Engineer: What is the target?

Analyst: It is a TusA family sulfurtransferase from Gilvimarinus. The site is a mostly helical surface with an adjoining loop, mixing nonpolar and charged side chains.

Engineer: The target sequence is: MTKIDPSSSLPSATLVDARQLRCPMPLLRAKQAMRPLAVGDQIEVRATDAGSVRDFHAYVQLAGHQMIEFIDMGDEYVYLIEKGGAV

The starting design, a 65-residue minibinder, is: SRFRRYYERLIRRLRERGFDDIDIDFEELPPEALAVIKLMAAGYDEDDVVDLFLIQVRRWKEERQ

This is the structural model for those sequences.
Amino acid sequence: MTKIDPSSSLPSATLVDARQLRCPMPLLRAKQAMRPLAVGDQIEVRATDAGSVRDFHAYVQLAGHQMIEFIDMGDEYVYLIEKGGAV
Amino acid sequence: SRFRRYYERLIRRLRERGFDDIDIDFEELPPEALAVIKLMAAGYDEDDVVDLFLIQVRRWKEERQ
């Protein structure tokens, strides 16, 4: 942990904690976090509401973003989303 | 009611963006869509919440199909 820092040489994602929040709050937090980012920047959202799955897939399509990774971990959902460019 | 005025503004803005498929009365709003209107009334930026409203209304319509 001390010497190795490989994550510092990789694209960083803005972390968005939306666990224990109900619709529409996870999506609101993600959208607010996305606002100051540049095209190509990423957010990582953690949510527990099952309704967030449909909401985030709809959001990336509507906003022109890209779902880089979706993981159902059983006790939470993780969304890695890249800010898309309607440039 | 003040919430009705926010609803009307959101509907108008969505129609201006070309979303003409939104045919839901204020009294029919599901809890999730009403929650978005309450966020707007509480001072959240309209640009942040308008897409949330659209998503919740479309979800509601799909579930009624």

Analyst: All structures and binding outcomes here are computed predictions, with no measurement behind them. The binder meets the target through its second and third helices and the loop between them. The starting design is our first lead.

Engineer: Is the binder's Asp51 to Glu variant a poorer binder than the current lead?

Analyst: No, it is predicted to be equivalent, so the lead stands. In the third helix, either acid forms a salt bridge with target Lys31 and touches target Leu62. The extra carbon appears to add little.

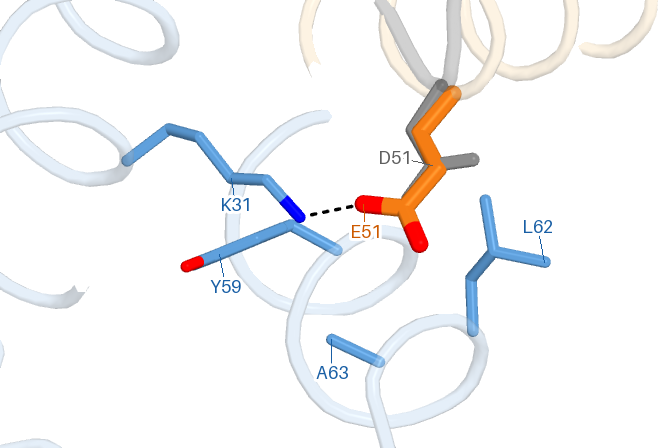
Asp51 to Glu near target Lys31 and Leu62, with the old side chain gray, the new one orange and target residues blue. Throughout, dashed lines are the polar contacts of just the one model drawn; the text goes by what most predictions agree on, which may be fewer bonds.

Engineer: Is binding better after Glu32 to Gln, or not?

Analyst: Not better; it is predicted to be unchanged, and we keep Glu. Both residues rest against target Cys23 from the second helix, so that contact seems not to need a charge. Binder Arg59 gains a hydrogen bond to the target's Gly51 backbone, without evident benefit.

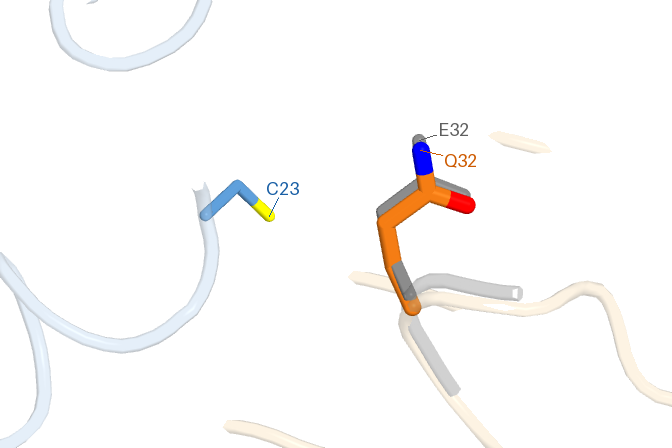
Glu32 to Gln beside target Cys23.

Engineer: I need a binder at least as good as the current lead. Does Val49 to Leu clear that bar?

Analyst: Yes, it is predicted to surpass it, and becomes the current lead. Both side chains only graze target Leu28 from the third helix, so the contacts don't explain the gain. Leucine's greater preference for helices may contribute.

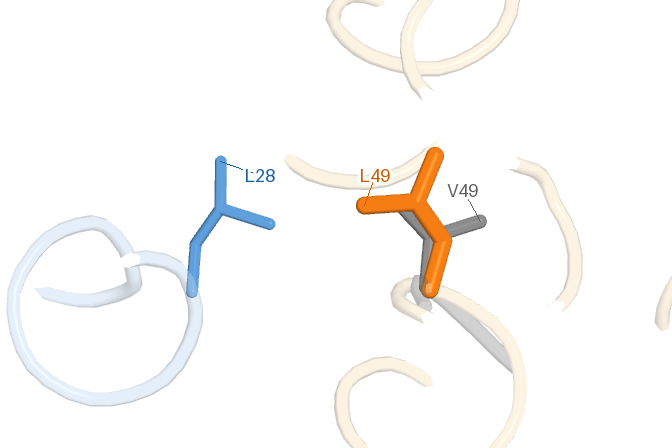
Val49 to Leu beside target Leu28.

Engineer: Does Ile55 to Val leave binding intact?

Analyst: No, it impairs predicted binding, so Ile stays. From the third helix, isoleucine contacts target Leu27, Asp55, Ala58, Tyr59 and Leu62. Valine, one carbon smaller, no longer reaches Leu62, which suggests this largely nonpolar patch needs filling.

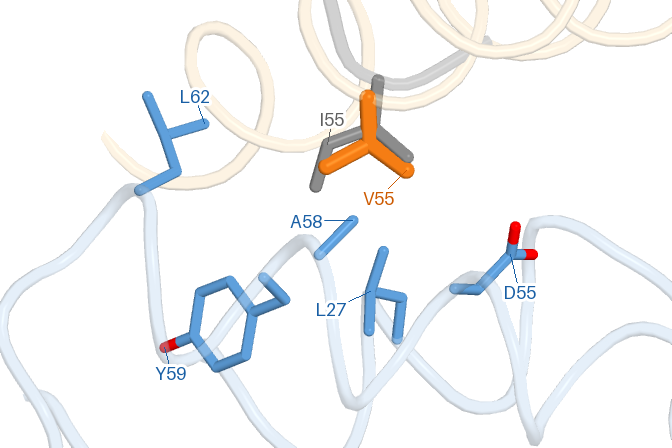
Ile55 to Val among target Leu27, Asp55, Ala58, Tyr59 and Leu62.

Engineer: What is the expected outcome of Asp47 to Glu together with Asp48 to Ser?

Analyst: Probably diminished binding, so neither is kept. Early in the third helix, Asp47 only brushes target Lys31 and Arg35, while Asp48 forms a salt bridge with Arg35. The variant has no reliable placement on the target. Losing that bridge is a plausible cause, but the mutations aren't separated.

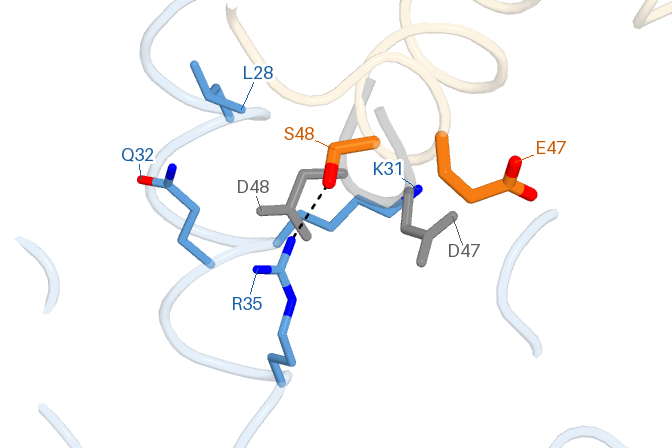
Asp47 to Glu and Asp48 to Ser near target Lys31, Gln32 and Arg35.

Engineer: Imagine a version differing from the current lead only by Val36 to Tyr and Asp45 to Met. How would its affinity compare?

Analyst: Its predicted affinity is much lower, and we drop both. Val36, in the second helix, lies against target Pro24, and the loop's Asp45 pairs with target Arg35. The variant's position is uncertain. Tyrosine may crowd the proline, and methionine cannot form a salt bridge; either could be responsible.

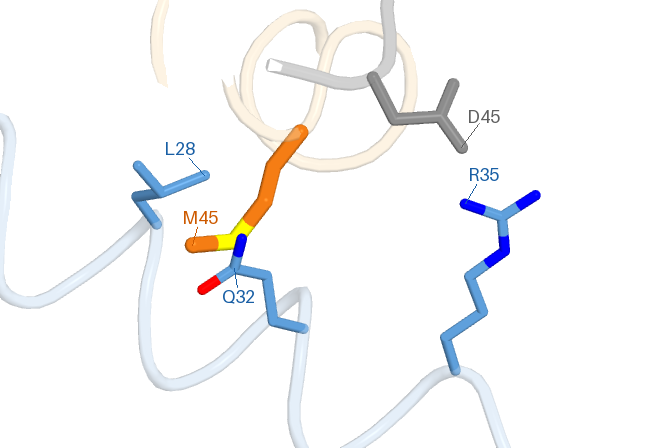
Asp45 to Met near target Leu28, Gln32 and Arg35, with the variant laid onto the earlier design's pose.

Engineer: Is the variant with Leu39 to Val and Ile55 to His a poorer binder?

Analyst: Yes, far poorer by prediction, so the lead holds. Leu39, in the second helix, covers target Met25 and Leu28, and Ile55 fills the patch around target Tyr59. No dependable pose emerges. A polar ring probably suits that patch badly, though valine may share the blame.

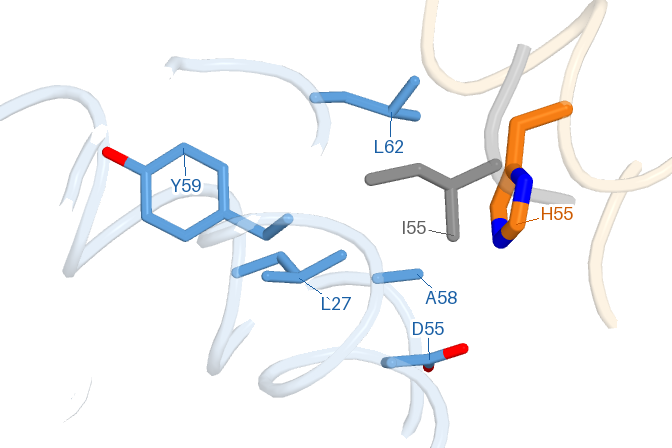
Ile55 to His among target Leu27, Asp55, Ala58, Tyr59 and Leu62.

Engineer: Is binding better after Asp48 to Tyr with Leu52 to Met?

Analyst: It is modelled as unchanged, and neither is adopted. Tyr48 trades the salt bridge with target Arg35 for hydrogen bonds to target Lys31 and Gln32, and binder Asp45 loses its Arg35 bridge too. Met52, in the third helix, keeps leucine's contacts with target Leu27, Leu28 and Lys31 and adds Pro24. Gains may offset losses, so those bridges look replaceable.

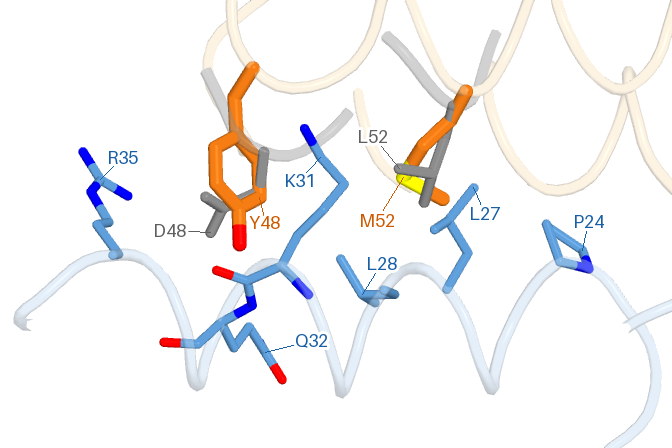
Asp48 to Tyr and Leu52 to Met near target Pro24, Leu27, Leu28, Lys31, Gln32 and Arg35.

Engineer: Does Phe19 to His at least match the current lead?

Analyst: Yes, it is predicted to match it, and Phe stays. This loop phenylalanine touches target Leu62, whereas histidine makes no lasting contact. That contact therefore seems dispensable.

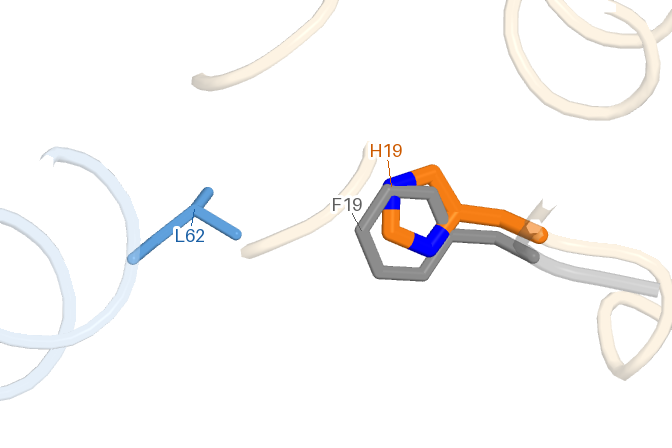
Phe19 to His near target Leu62.

Engineer: Do Leu39 to Thr and Arg59 to Lys together leave binding intact?

Analyst: Yes, and they greatly improve predicted binding, so both enter the current lead. Thr39 touches target Pro24 instead of Met25 and Leu28, while binder Tyr44 picks up Met25 and binder Asp48 and Leu49 settle against Leu28. Lys59, in the third helix, keeps the salt bridge to target Asp55 and still lies along target Arg54, without arginine's close approach of like charges. Repacking, reduced repulsion or both could explain the gain.

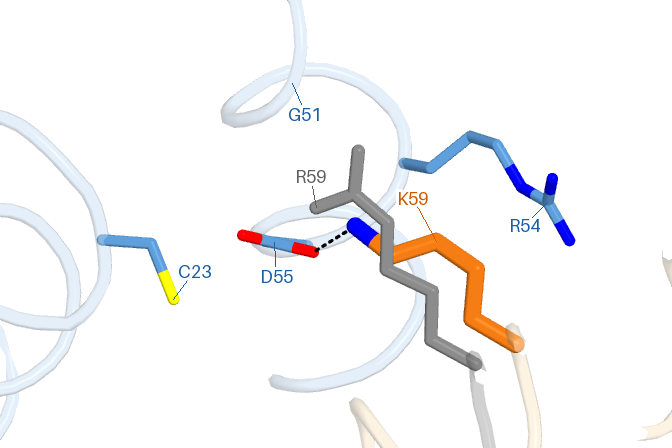
Arg59 to Lys near target Arg54 and Asp55.

Engineer: What should I expect from Leu54 to Gln?

Analyst: Probably weaker binding, by the prediction, so Leu remains. Both residues reach target Leu62 from the third helix, but a polar amide is presumably a poorer partner for that greasy side chain.

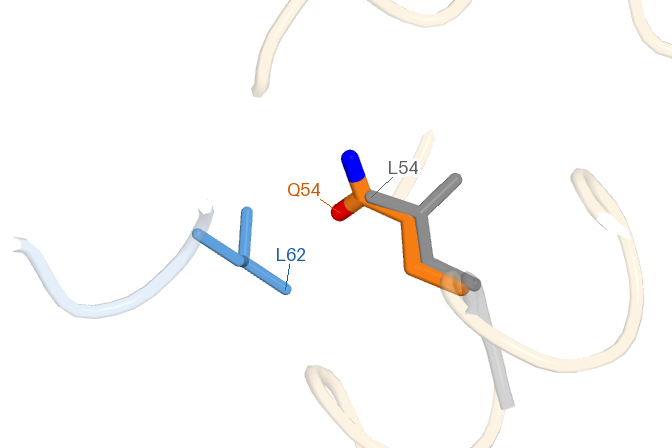
Leu54 to Gln beside target Leu62.

Engineer: Suppose the only mutation is Leu52 to Lys. How would affinity compare?

Analyst: Computed affinity is far lower, and the mutation is dropped. Leu52 sits against target Leu27 and Leu28, and the variant finds no convincing placement. Lysine would likely bury a positive charge there, close to target Lys31.

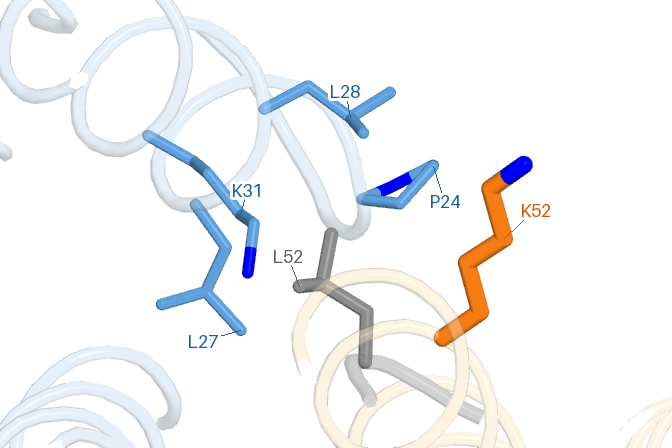
Leu52 to Lys near target Pro24, Leu27, Leu28 and Lys31.

Engineer: Is the Ile55 to Lys variant a poorer binder?

Analyst: Yes, it is predicted to be much poorer, so Ile stays. In this lead, isoleucine nestles against target Ala58, Tyr59 and Leu62; with lysine the docking is uncertain. Alongside the valine result, this suggests the patch prefers enough bulk and no charge.

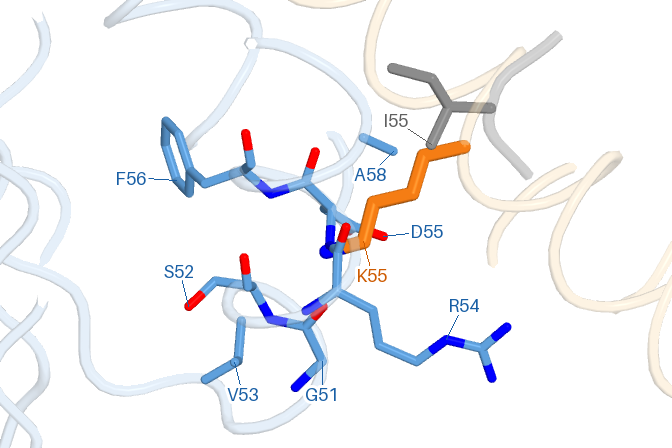
Ile55 to Lys near target Arg54, Asp55 and Ala58, with the variant laid onto the earlier design's pose.

Engineer: Is binding better after Leu52 to Gly, or not?

Analyst: Better, the prediction says, and Gly52 joins the current lead. Glycine gives up leucine's packing with target Leu27 and Leu28, only just reaching Leu27. Binder Asp48 loses contact with target Leu28 and Lys31, but binder Leu49 gains target Pro24, and the binder's Asp47 backbone hydrogen-bonds to Lys31. Glycine usually destabilizes helices, yet here it may let the surfaces seat better. The position seems to accept nonpolar bulk without needing it.

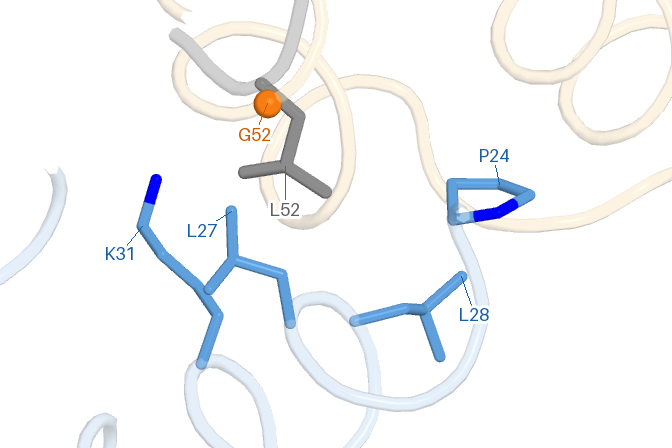
Leu52 to Gly near target Pro24, Leu27, Leu28 and Lys31.

Engineer: Does Leu54 to Ile clear the bar set by the current lead?

Analyst: Yes, it is expected to match it, so we keep Leu. Isoleucine preserves the contact with target Leu62. Given the glutamine result, nonpolar character seems to matter more here than branching.

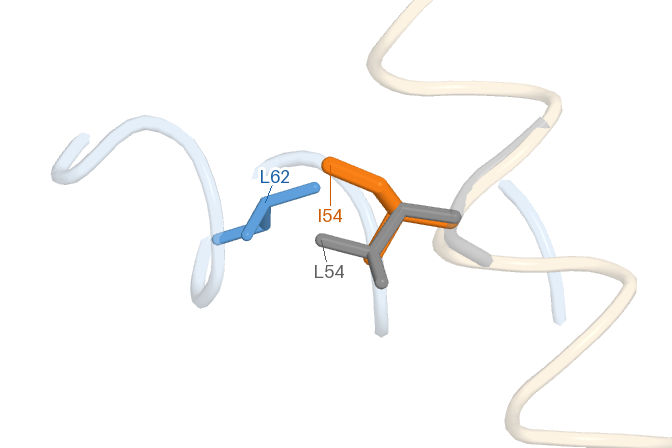
Leu54 to Ile beside target Leu62.

Engineer: Does Ala41 to Val leave binding intact?

Analyst: No, it severely impairs modelled binding, and Ala stays. Neither residue at this second-helix position makes a steady contact with the target, yet binder Phe19 and Leu54 both lose target Leu62, while binder Asp48 regains target Lys31. The extra bulk may disturb the binder's own packing and shift its binding face.

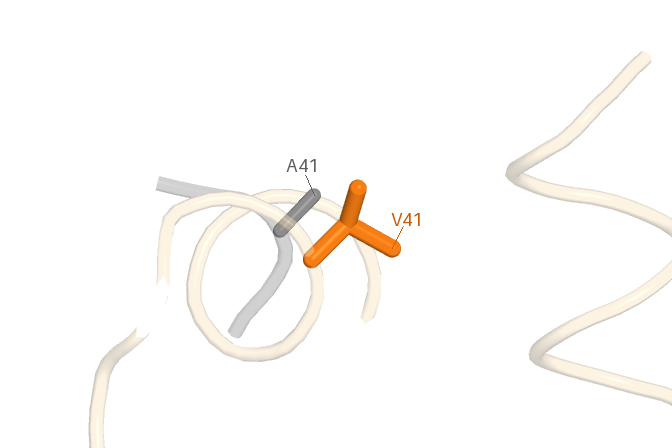
Ala41 to Val, with no target residue close enough to be drawn.

Engineer: What is the expected outcome of Leu49 to Ile?

Analyst: Probably much weaker binding, so Leu is retained. Leucine now spans target Pro24 and Leu28, whereas isoleucine keeps only Leu28. Like the original valine, isoleucine branches next to the backbone, a shape that seems less suited to this spot.

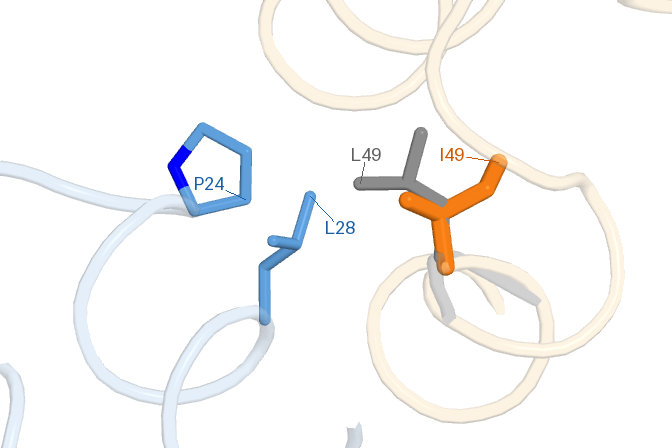
Leu49 to Ile near target Pro24 and Leu28.

Engineer: Imagine changing only Thr39 to Phe and Gln56 to Lys. How would affinity compare?

Analyst: Predicted affinity is far lower, and neither is kept. Thr39 touches target Pro24, while Gln56, in the third helix, contacts target Cys23 and hydrogen-bonds to target Asp55. The variant cannot be placed with confidence. Phenylalanine may be too large, or lysine a poor substitute for the amide; the pair doesn't tell us which.

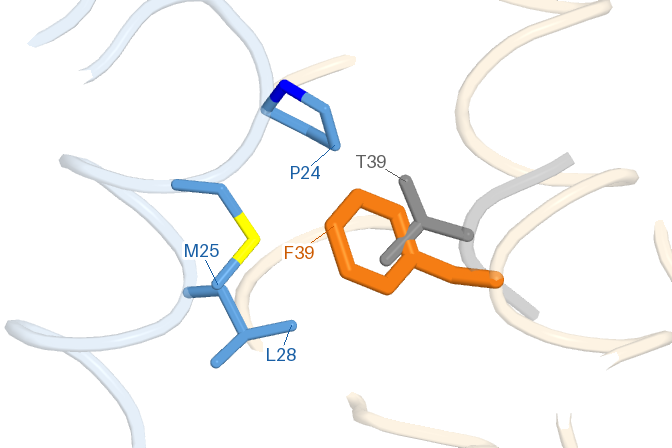
Thr39 to Phe near target Pro24, Met25 and Leu28, with the variant laid onto the earlier design's pose.

Engineer: Is the variant with Val50 to Ala and Glu62 to Leu a poorer binder?

Analyst: Yes, far poorer by prediction, so the lead stands. Both lie in the third helix. Position 50 has no lasting target contact either way, while Leu62 gives up glutamate's salt bridge to target Arg54. The hydrogen bond from the binder's Asp47 backbone to target Lys31 also disappears. The lost charge, looser packing within the binder or both may be responsible.

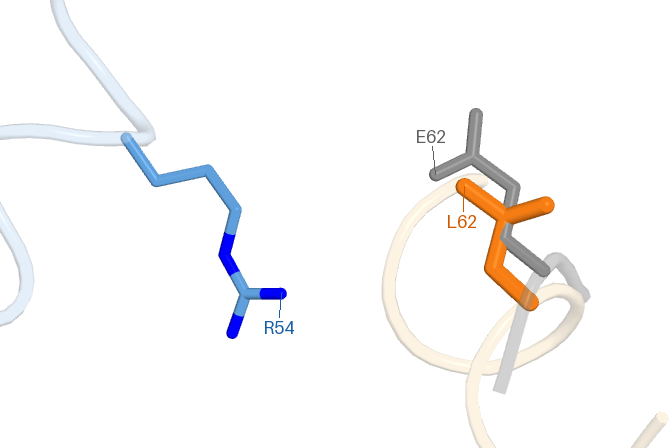
Glu62 to Leu near target Arg54.

Engineer: Which design is best overall?

Analyst: The one carrying Leu39 to Thr, Val49 to Leu, Leu52 to Gly and Arg59 to Lys. It is predicted to bind far better than the starting design, with a confidently modelled interface.

Its sequence is: SRFRRYYERLIRRLRERGFDDIDIDFEELPPEALAVIKTMAAGYDEDDLVDGFLIQVRKWKEERQ

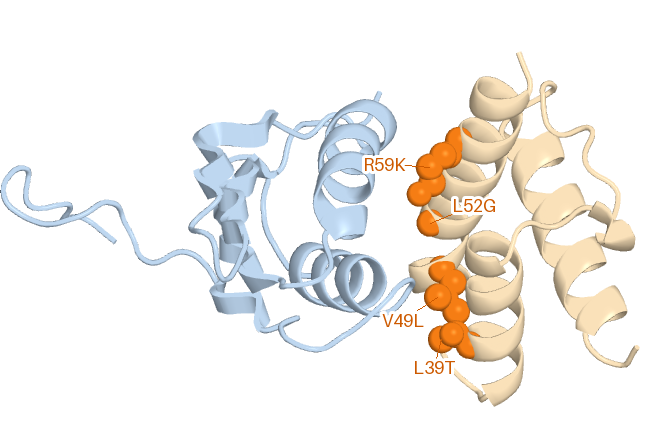
The whole final complex, with the target pale blue, the binder pale orange and side chains that differ from the start as orange spheres.

Engineer: What does this target want from a binder?

Analyst: The predictions favor a closely fitted nonpolar center. That means binder Ile55 against target Ala58, Tyr59 and Leu62, Leu or Ile at binder position 54 against target Leu62, and binder Leu49 across target Pro24 and Leu28. Glycine at binder position 52 appears to help this surface seat. Binder Thr39 and Lys59 are favored as a pair, their separate contributions unknown.

Around that center, the favored design meets the target's charges with opposite ones. Binder Asp45 and Asp48 face target Arg35, though other contacts can apparently compensate. Asp or Glu at binder position 51 pairs with target Lys31, binder Glu62 and Glu63 with target Arg54, and binder Lys59 with target Asp55.

In the binder, the predictions argue against lysine at 52 or 55, valine at 55, glutamine at 54, and valine or isoleucine at 49. They also warn against enlarging Ala41, even though it makes no steady contact with the target.